A small binder on the sheet of a gp53-like domain

The binder covers a largely hydrophobic β-sheet face of a gp53-like domain-containing protein from Enterobacteriaceae, together with the sheet's edge. In the starting design, its first strand runs along that edge while its first helix lies across the face. All structures and outcomes here are computed, so every statement about binding is a prediction, not a measurement.

Target: MSFFSSNMSTNGYSKLPGGLIIQWGWFAVDTTNGVVSNKYVNLPIAMPTALLSVIAMFSTQDPSVRYVGFNTALTSRSQVNFTYVTPTTNSIFFIVMGC

Starting binder, 82 residues: GRIFDVNVNALLTDDGLVINHSFRMDVPLSPEEFTEKMIKVMKKYAPKFLKILKMKPSKKRRKEMKKVQKEMYKDMMKELKQ

In silico complex, binder last:
Amino acid sequence: MSFFSSNMSTNGYSKLPGGLIIQWGWFAVDTTNGVVSNKYVNLPIAMPTALLSVIAMFSTQDPSVRYVGFNTALTSRSQVNFTYVTPTTNSIFFIVMGC
Amino acid sequence: GRIFDVNVNALLTDDGLVINHSFRMDVPLSPEEFTEKMIKVMKKYAPKFLKILKMKPSKKRRKEMKKVQKEMYKDMMKELKQ
Repeated sequence: MSFFSSNMSTNGYSKLPGGLIIQWGWFAVDTTNGVVSNKYVNLPIAMPTALLSVIAMFSTQDPSVRYVGFNTALTSRSQVNFTYVTPTTNSIFFIVMGC
Repeated sequence: GRIFDVNVNALLTDDGLVINHSFRMDVPLSPEEFTEKMIKVMKKYAPKFLKILKMKPSKKRRKEMKKVQKEMYKDMMKELKQ
């Protein structure tokens, strides 16, 4: 995919035919000490109409005690509220789809 | 392998639809390969999503959106197992 040749360290988006938009990025998180934490993360651009899907993952080779989700009540077309647990500092990578 | 946490919600801002669905898979893929496979499936379902978004906000629209999202995530899981 050509938009990944620019690298995954750069937050970005791609507008697809028919008005679908895919956006991606990453952000750093600190240890949560066994408690769920949250962070507001701005999307590269606001979705004009709807945020349809959020995919998230930790950048790790040892995911056994790491969990990531998002809080839909605190998430909008321009900003995702990610929720997570991690025993160390780490990075979360996300992909969103919308229009 | 790398384990991916996939959490799914849809926000249709004009009718407030939210569906939670998640799965966790240990797959031997780089973040780039994982992302490429997810986008491939998203592109396959894009026409269905765009058609549903032309409908007036309604219970029927929410039900159709839920159905298409579920189908898409089944295909995502299938794509990752290849």

Each mutant is made from the current lead and compared with it. Mutated positions always belong to the binder.

The predicted effect of L50→S on binding is neutral. The leucine, in the first helix, rests against target G18. Serine keeps that contact and hydrogen-bonds to the glycine's backbone, which may offset the lost hydrophobic bulk. The starting design remains the current lead.

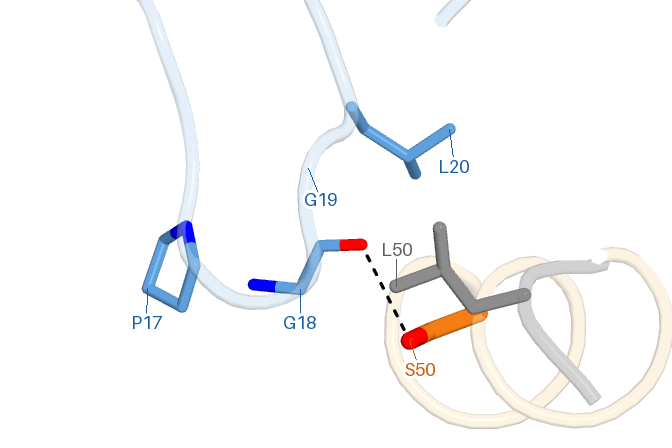
L50→S beside target G18 and L20, with the old side chain gray, the new one orange and target residues blue. Only one of the repeated predictions is pictured each time, with dashes for its possible hydrogen bonds; the text goes by what most predictions agree on, which may be fewer bonds.

V6→I/Y73→L leaves the modelled grip about as it was. In the first strand, isoleucine only grazes target I55, against which valine packs. In the second helix, leucine gives up the tyrosine's hydrogen bond to target S53, so that bond seems dispensable. Neither mutation is kept.

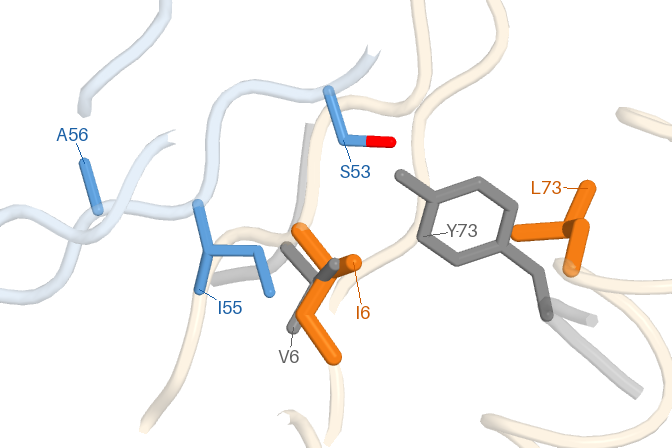
V6→I/Y73→L with target S53, I55 and A56.

Carrying D5→W/R24→K, the binder is essentially unchanged in predicted binding. Both original residues hydrogen-bond to the target backbone, D5 at V68 and R24 at R66, and both bonds disappear. Tryptophan takes over the arginine's packing against target Y67, perhaps compensating. The current lead stands.

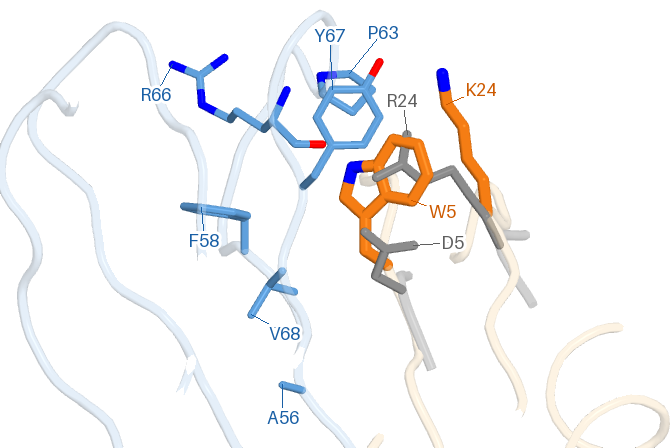
D5→W/R24→K near target P63, R66, Y67 and V68.

With L11→K in the first strand, predicted affinity falls. Leucine pairs its backbone with target L51 and packs against L51 and T75. The mutant cannot be placed reliably on the target, so its contacts are unknown, though a charge probably suits this hydrophobic spot poorly. It is discarded.

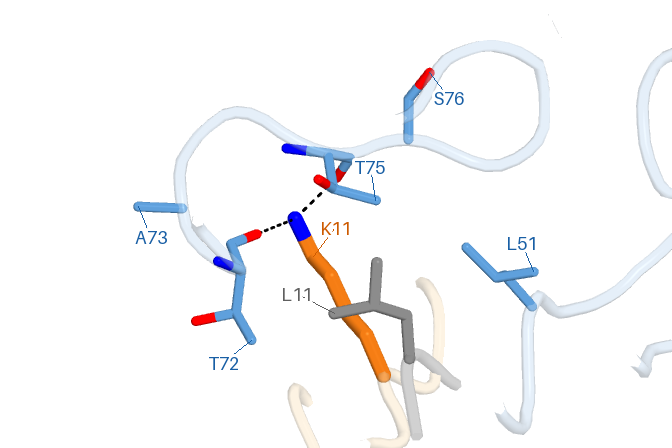
L11→K with target L51, T72 and T75.

Computationally, R24→V/F49→I binds comparably to the current lead. Valine, in the second strand, exchanges the arginine's contacts with target R66 and Y67 for packing on P63. Isoleucine, in the first helix, holds target M97 but no longer reaches L52. The pair is tolerated but not retained.

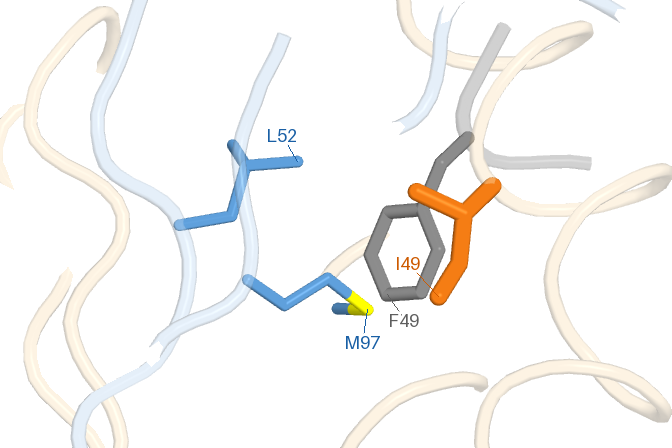
F49→I with target L52 and M97.

M72→F, in the second helix, probably makes no difference to binding. Methionine and phenylalanine both lean on target M97, suggesting that either hydrophobic side chain serves. The starting design stays in place.

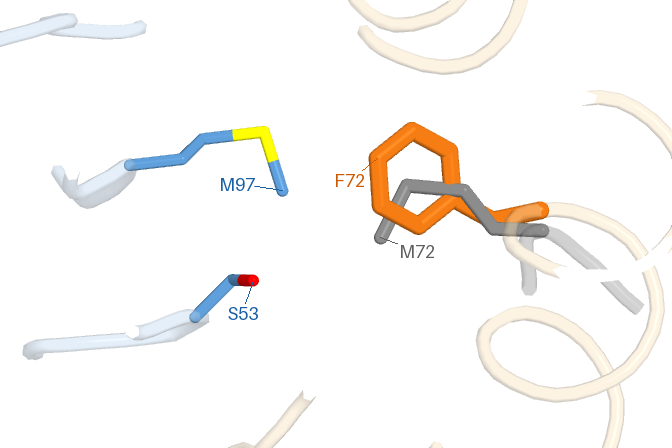
M72→F with target S53 and M97.

The predicted effect of D5→I is positive. The aspartate's hydrogen bond to target V68 gives way to backbone pairing with F58 and packing against P63 and R66. Nearby, binder I3 pairs with target T60, and binder R2 and F4 engage S59. Isoleucine's preference for β-structure plausibly helps the strand extend the target's sheet. This mutant becomes the current lead.

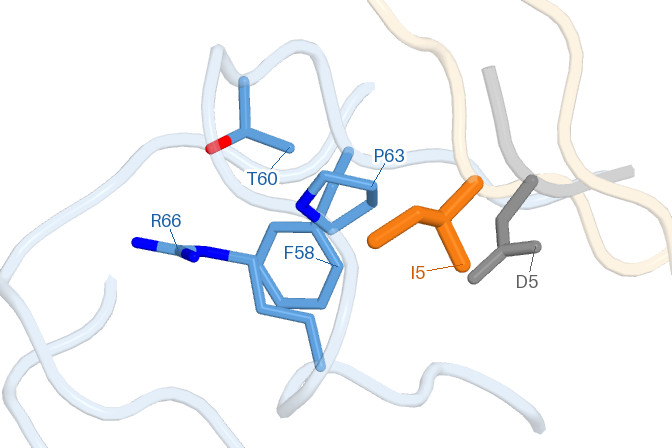
D5→I with target F58, T60, P63 and R66, the old binder laid onto the new pose.

I5→V/L17→K loosens the modelled grip. Valine preserves the pairing with target F58 but loses R66, and binder R2 and N9 each lose a hydrogen bond. Position 17, in the second strand, has no lasting target contact with either residue. The shorter valine may be responsible, but an indirect effect of the lysine is possible. Both are dropped.

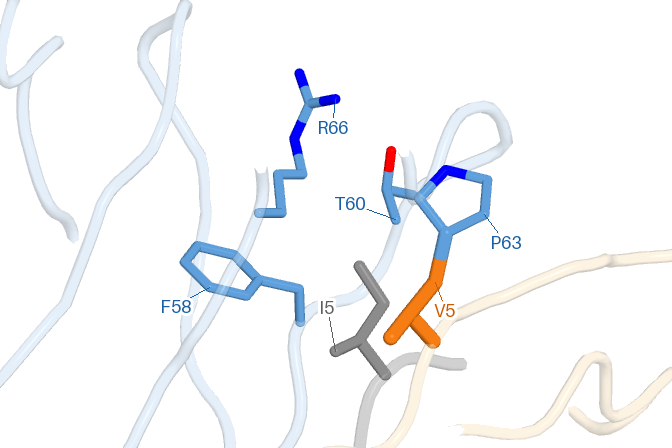
I5→V with target F58, T60, P63 and R66.

Carrying F4→W/V8→I in its first strand, the binder is impaired in predicted binding. Tryptophan touches target M57 and F58 as well as the phenylalanine's partner, S59, while position 8 stays on I55. These contacts do not explain the decline. The current lead is unchanged.

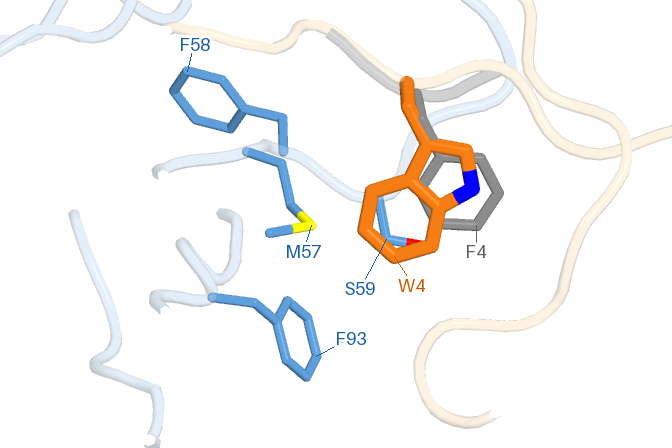
F4→W with target M57, F58, S59 and F93.

With N9→R/A46→V, predicted affinity falls sharply. Arginine reaches target T72, but backbone pairing at position 9 shifts from target V54 to S53, and binder I3 and N7 lose their pairing with T60 and A56. In the first helix, valine packs on target L20, which alanine only brushes. The disturbed strand likely outweighs these new contacts, and the mutant is rejected.

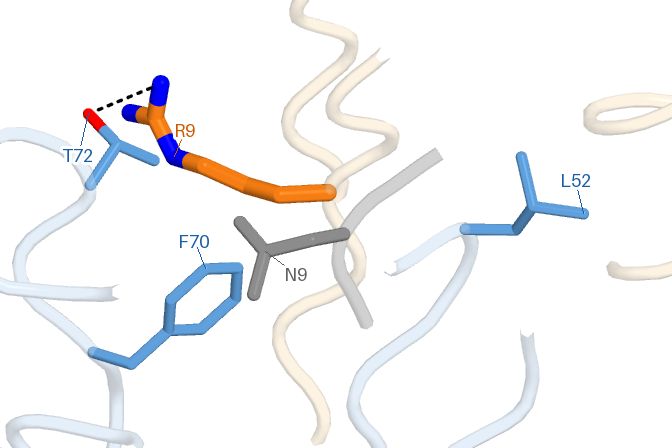
N9→R with target L52, F70 and T72, the old binder laid onto the new pose.

Computationally, R24→E/L50→S binds far less favorably than the current lead. Glutamate loses the arginine's hydrogen bond to the backbone of target P63, serine loses the leucine's packing on target L20, and binder residues 2 to 4 lose contacts with S59 and T60. L50→S alone is neutral in the starting design, but the interface has since changed, so either mutation could be responsible. Neither is kept.

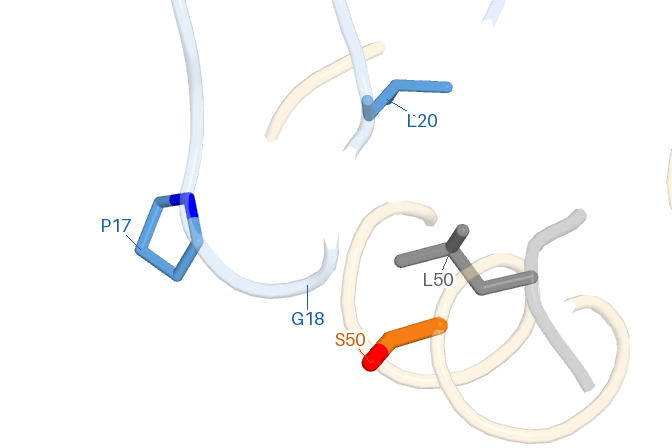
L50→S with target P17, G18 and L20.

I3→N/F4→H is a probable impairment of binding. The isoleucine's pairing with target T60 and packing on P63 disappear, as does the phenylalanine's packing on S59. Both polar replacements merely skim the target, and binder N7 comes unpaired from A56. This stretch seems to need hydrophobic, strand-forming residues, and the current lead retains them.

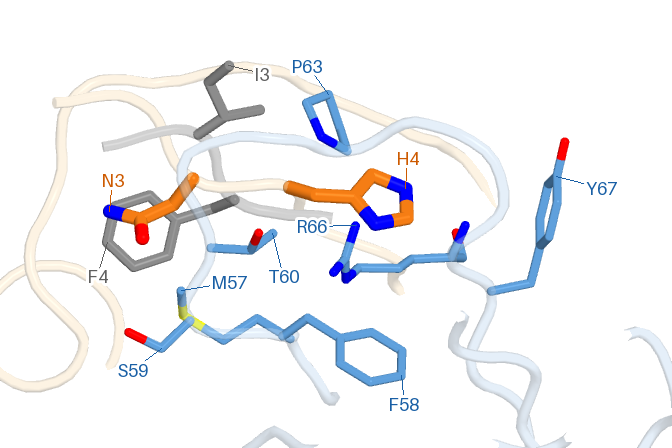
I3→N/F4→H near target M57, S59, T60 and P63.

The predicted effect of T13→A/I39→L is strongly negative. Loop position 13 has no stable target contact before or after. In the first helix, leucine keeps target F4 and I22 but trades W24 and I95 for F3, while the binder's first strand loses contacts with S59, T60 and P63. The altered side-chain shape may seat the helix differently, although the loop could also contribute. The pair is set aside.

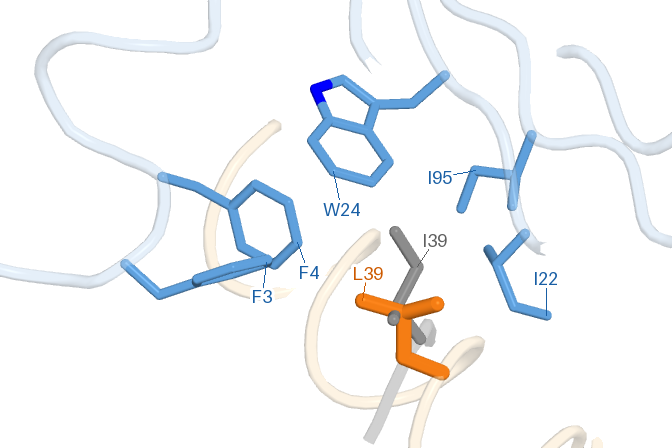
I39→L among target F3, F4, I22, W24 and I95.

R2→N/M38→L tightens the modelled grip greatly. At the start of the first strand, asparagine hydrogen-bonds to target Q61, whereas arginine bonds to S59. In the first helix, leucine keeps target I95 but releases I55, and binder K43 gains I22. Both replacements are less flexible and may be easier to order on binding, but their contributions cannot be separated. Both pass into the current lead.

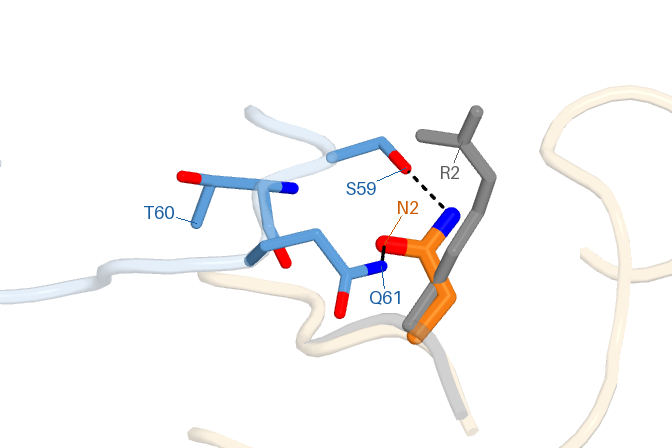
R2→N with target S59, T60 and Q61.

Carrying G1→S/L53→Y, the binder is improved in predicted binding. The terminal serine loses the glycine's backbone hydrogen bond to target Q61. In the first helix, tyrosine keeps the leucine's contacts with target A50 and L52 and adds T49 and C99, while binder A46 and P47 gain M97 and L20. Broader coverage by the ring is a plausible cause, though it is not tested alone. The pair is carried forward.

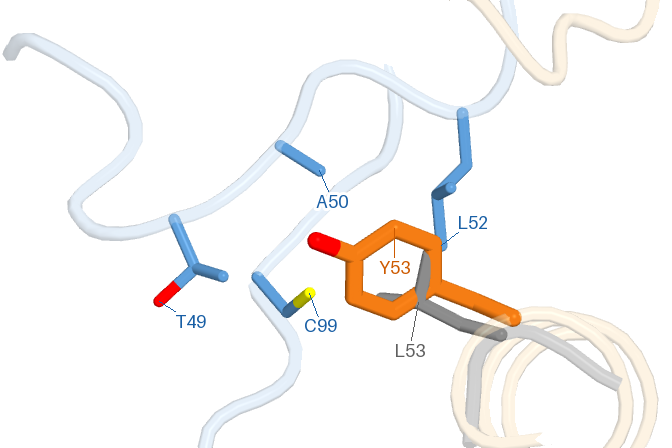
L53→Y with target T49, A50, L52 and C99.

With I39→P/P47→I, predicted affinity drops steeply. Position 39 loses target W24, while position 47 stays on L20. The whole binder shifts, and its I3 and F4 lose packing on target S59, T60 and P63. Adding a helix-distorting proline at one site and removing it at another probably reshapes the first helix. The mutant is not adopted.

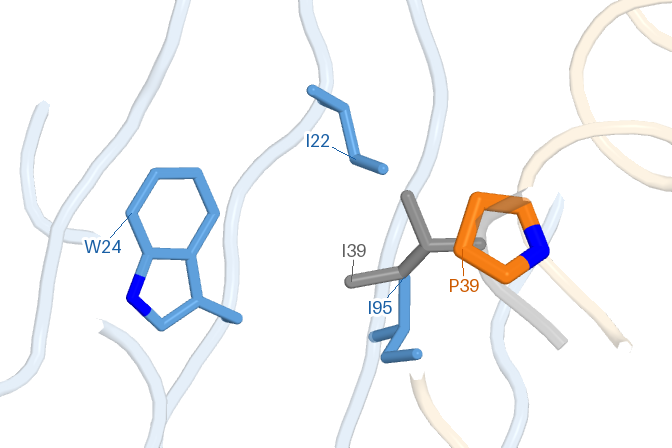
I39→P with target I22, W24 and I95.

The best design overall carries G1→S/R2→N/D5→I/M38→L/L53→Y. Its interface is modelled with confidence, and it is predicted to bind far better than the start.

Final binder: SNIFIVNVNALLTDDGLVINHSFRMDVPLSPEEFTEKLIKVMKKYAPKFLKIYKMKPSKKRRKEMKKVQKEMYKDMMKELKQ

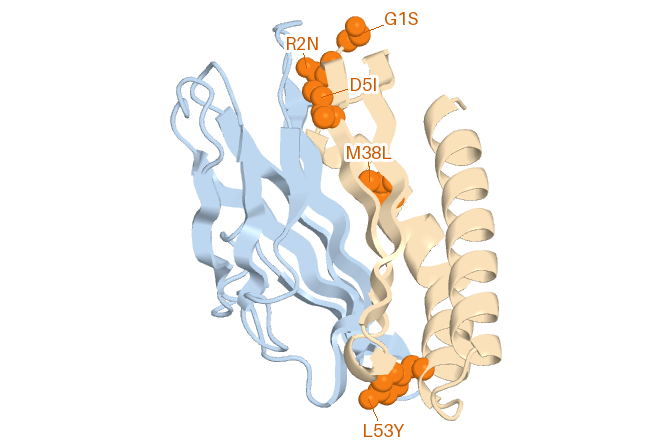
The final complex, with the target pale blue, the binder pale orange and side chains that differ from the start as orange spheres.

The predictions favor a binder that extends the target's sheet. Binder positions 3, 5, 7, 9 and 11 pair with target T60, F58, A56, V54 and L52, respectively. The preferred side chains are isoleucine at 3 and 5, phenylalanine at 4, asparagine at 9 and leucine at 11, with only those at 5 and 11 tested singly.

On the sheet's face, they favor hydrophobic helix residues: L38 and M42 on target I95, I39 against I22, W24 and I95, and F49 and L50 over M97 and L20. Y53 and N2, each introduced as half of a pair, suit the borders, while the second helix tolerates the substitutions tried. They disfavor lysine at 11 and, on the evidence of double mutants, polar residues at 3 and 4, arginine at 9, glutamate at 24, and leucine or proline at 39. Above all, they favor keeping the strand paired, since every large predicted loss comes with lost contacts near its start.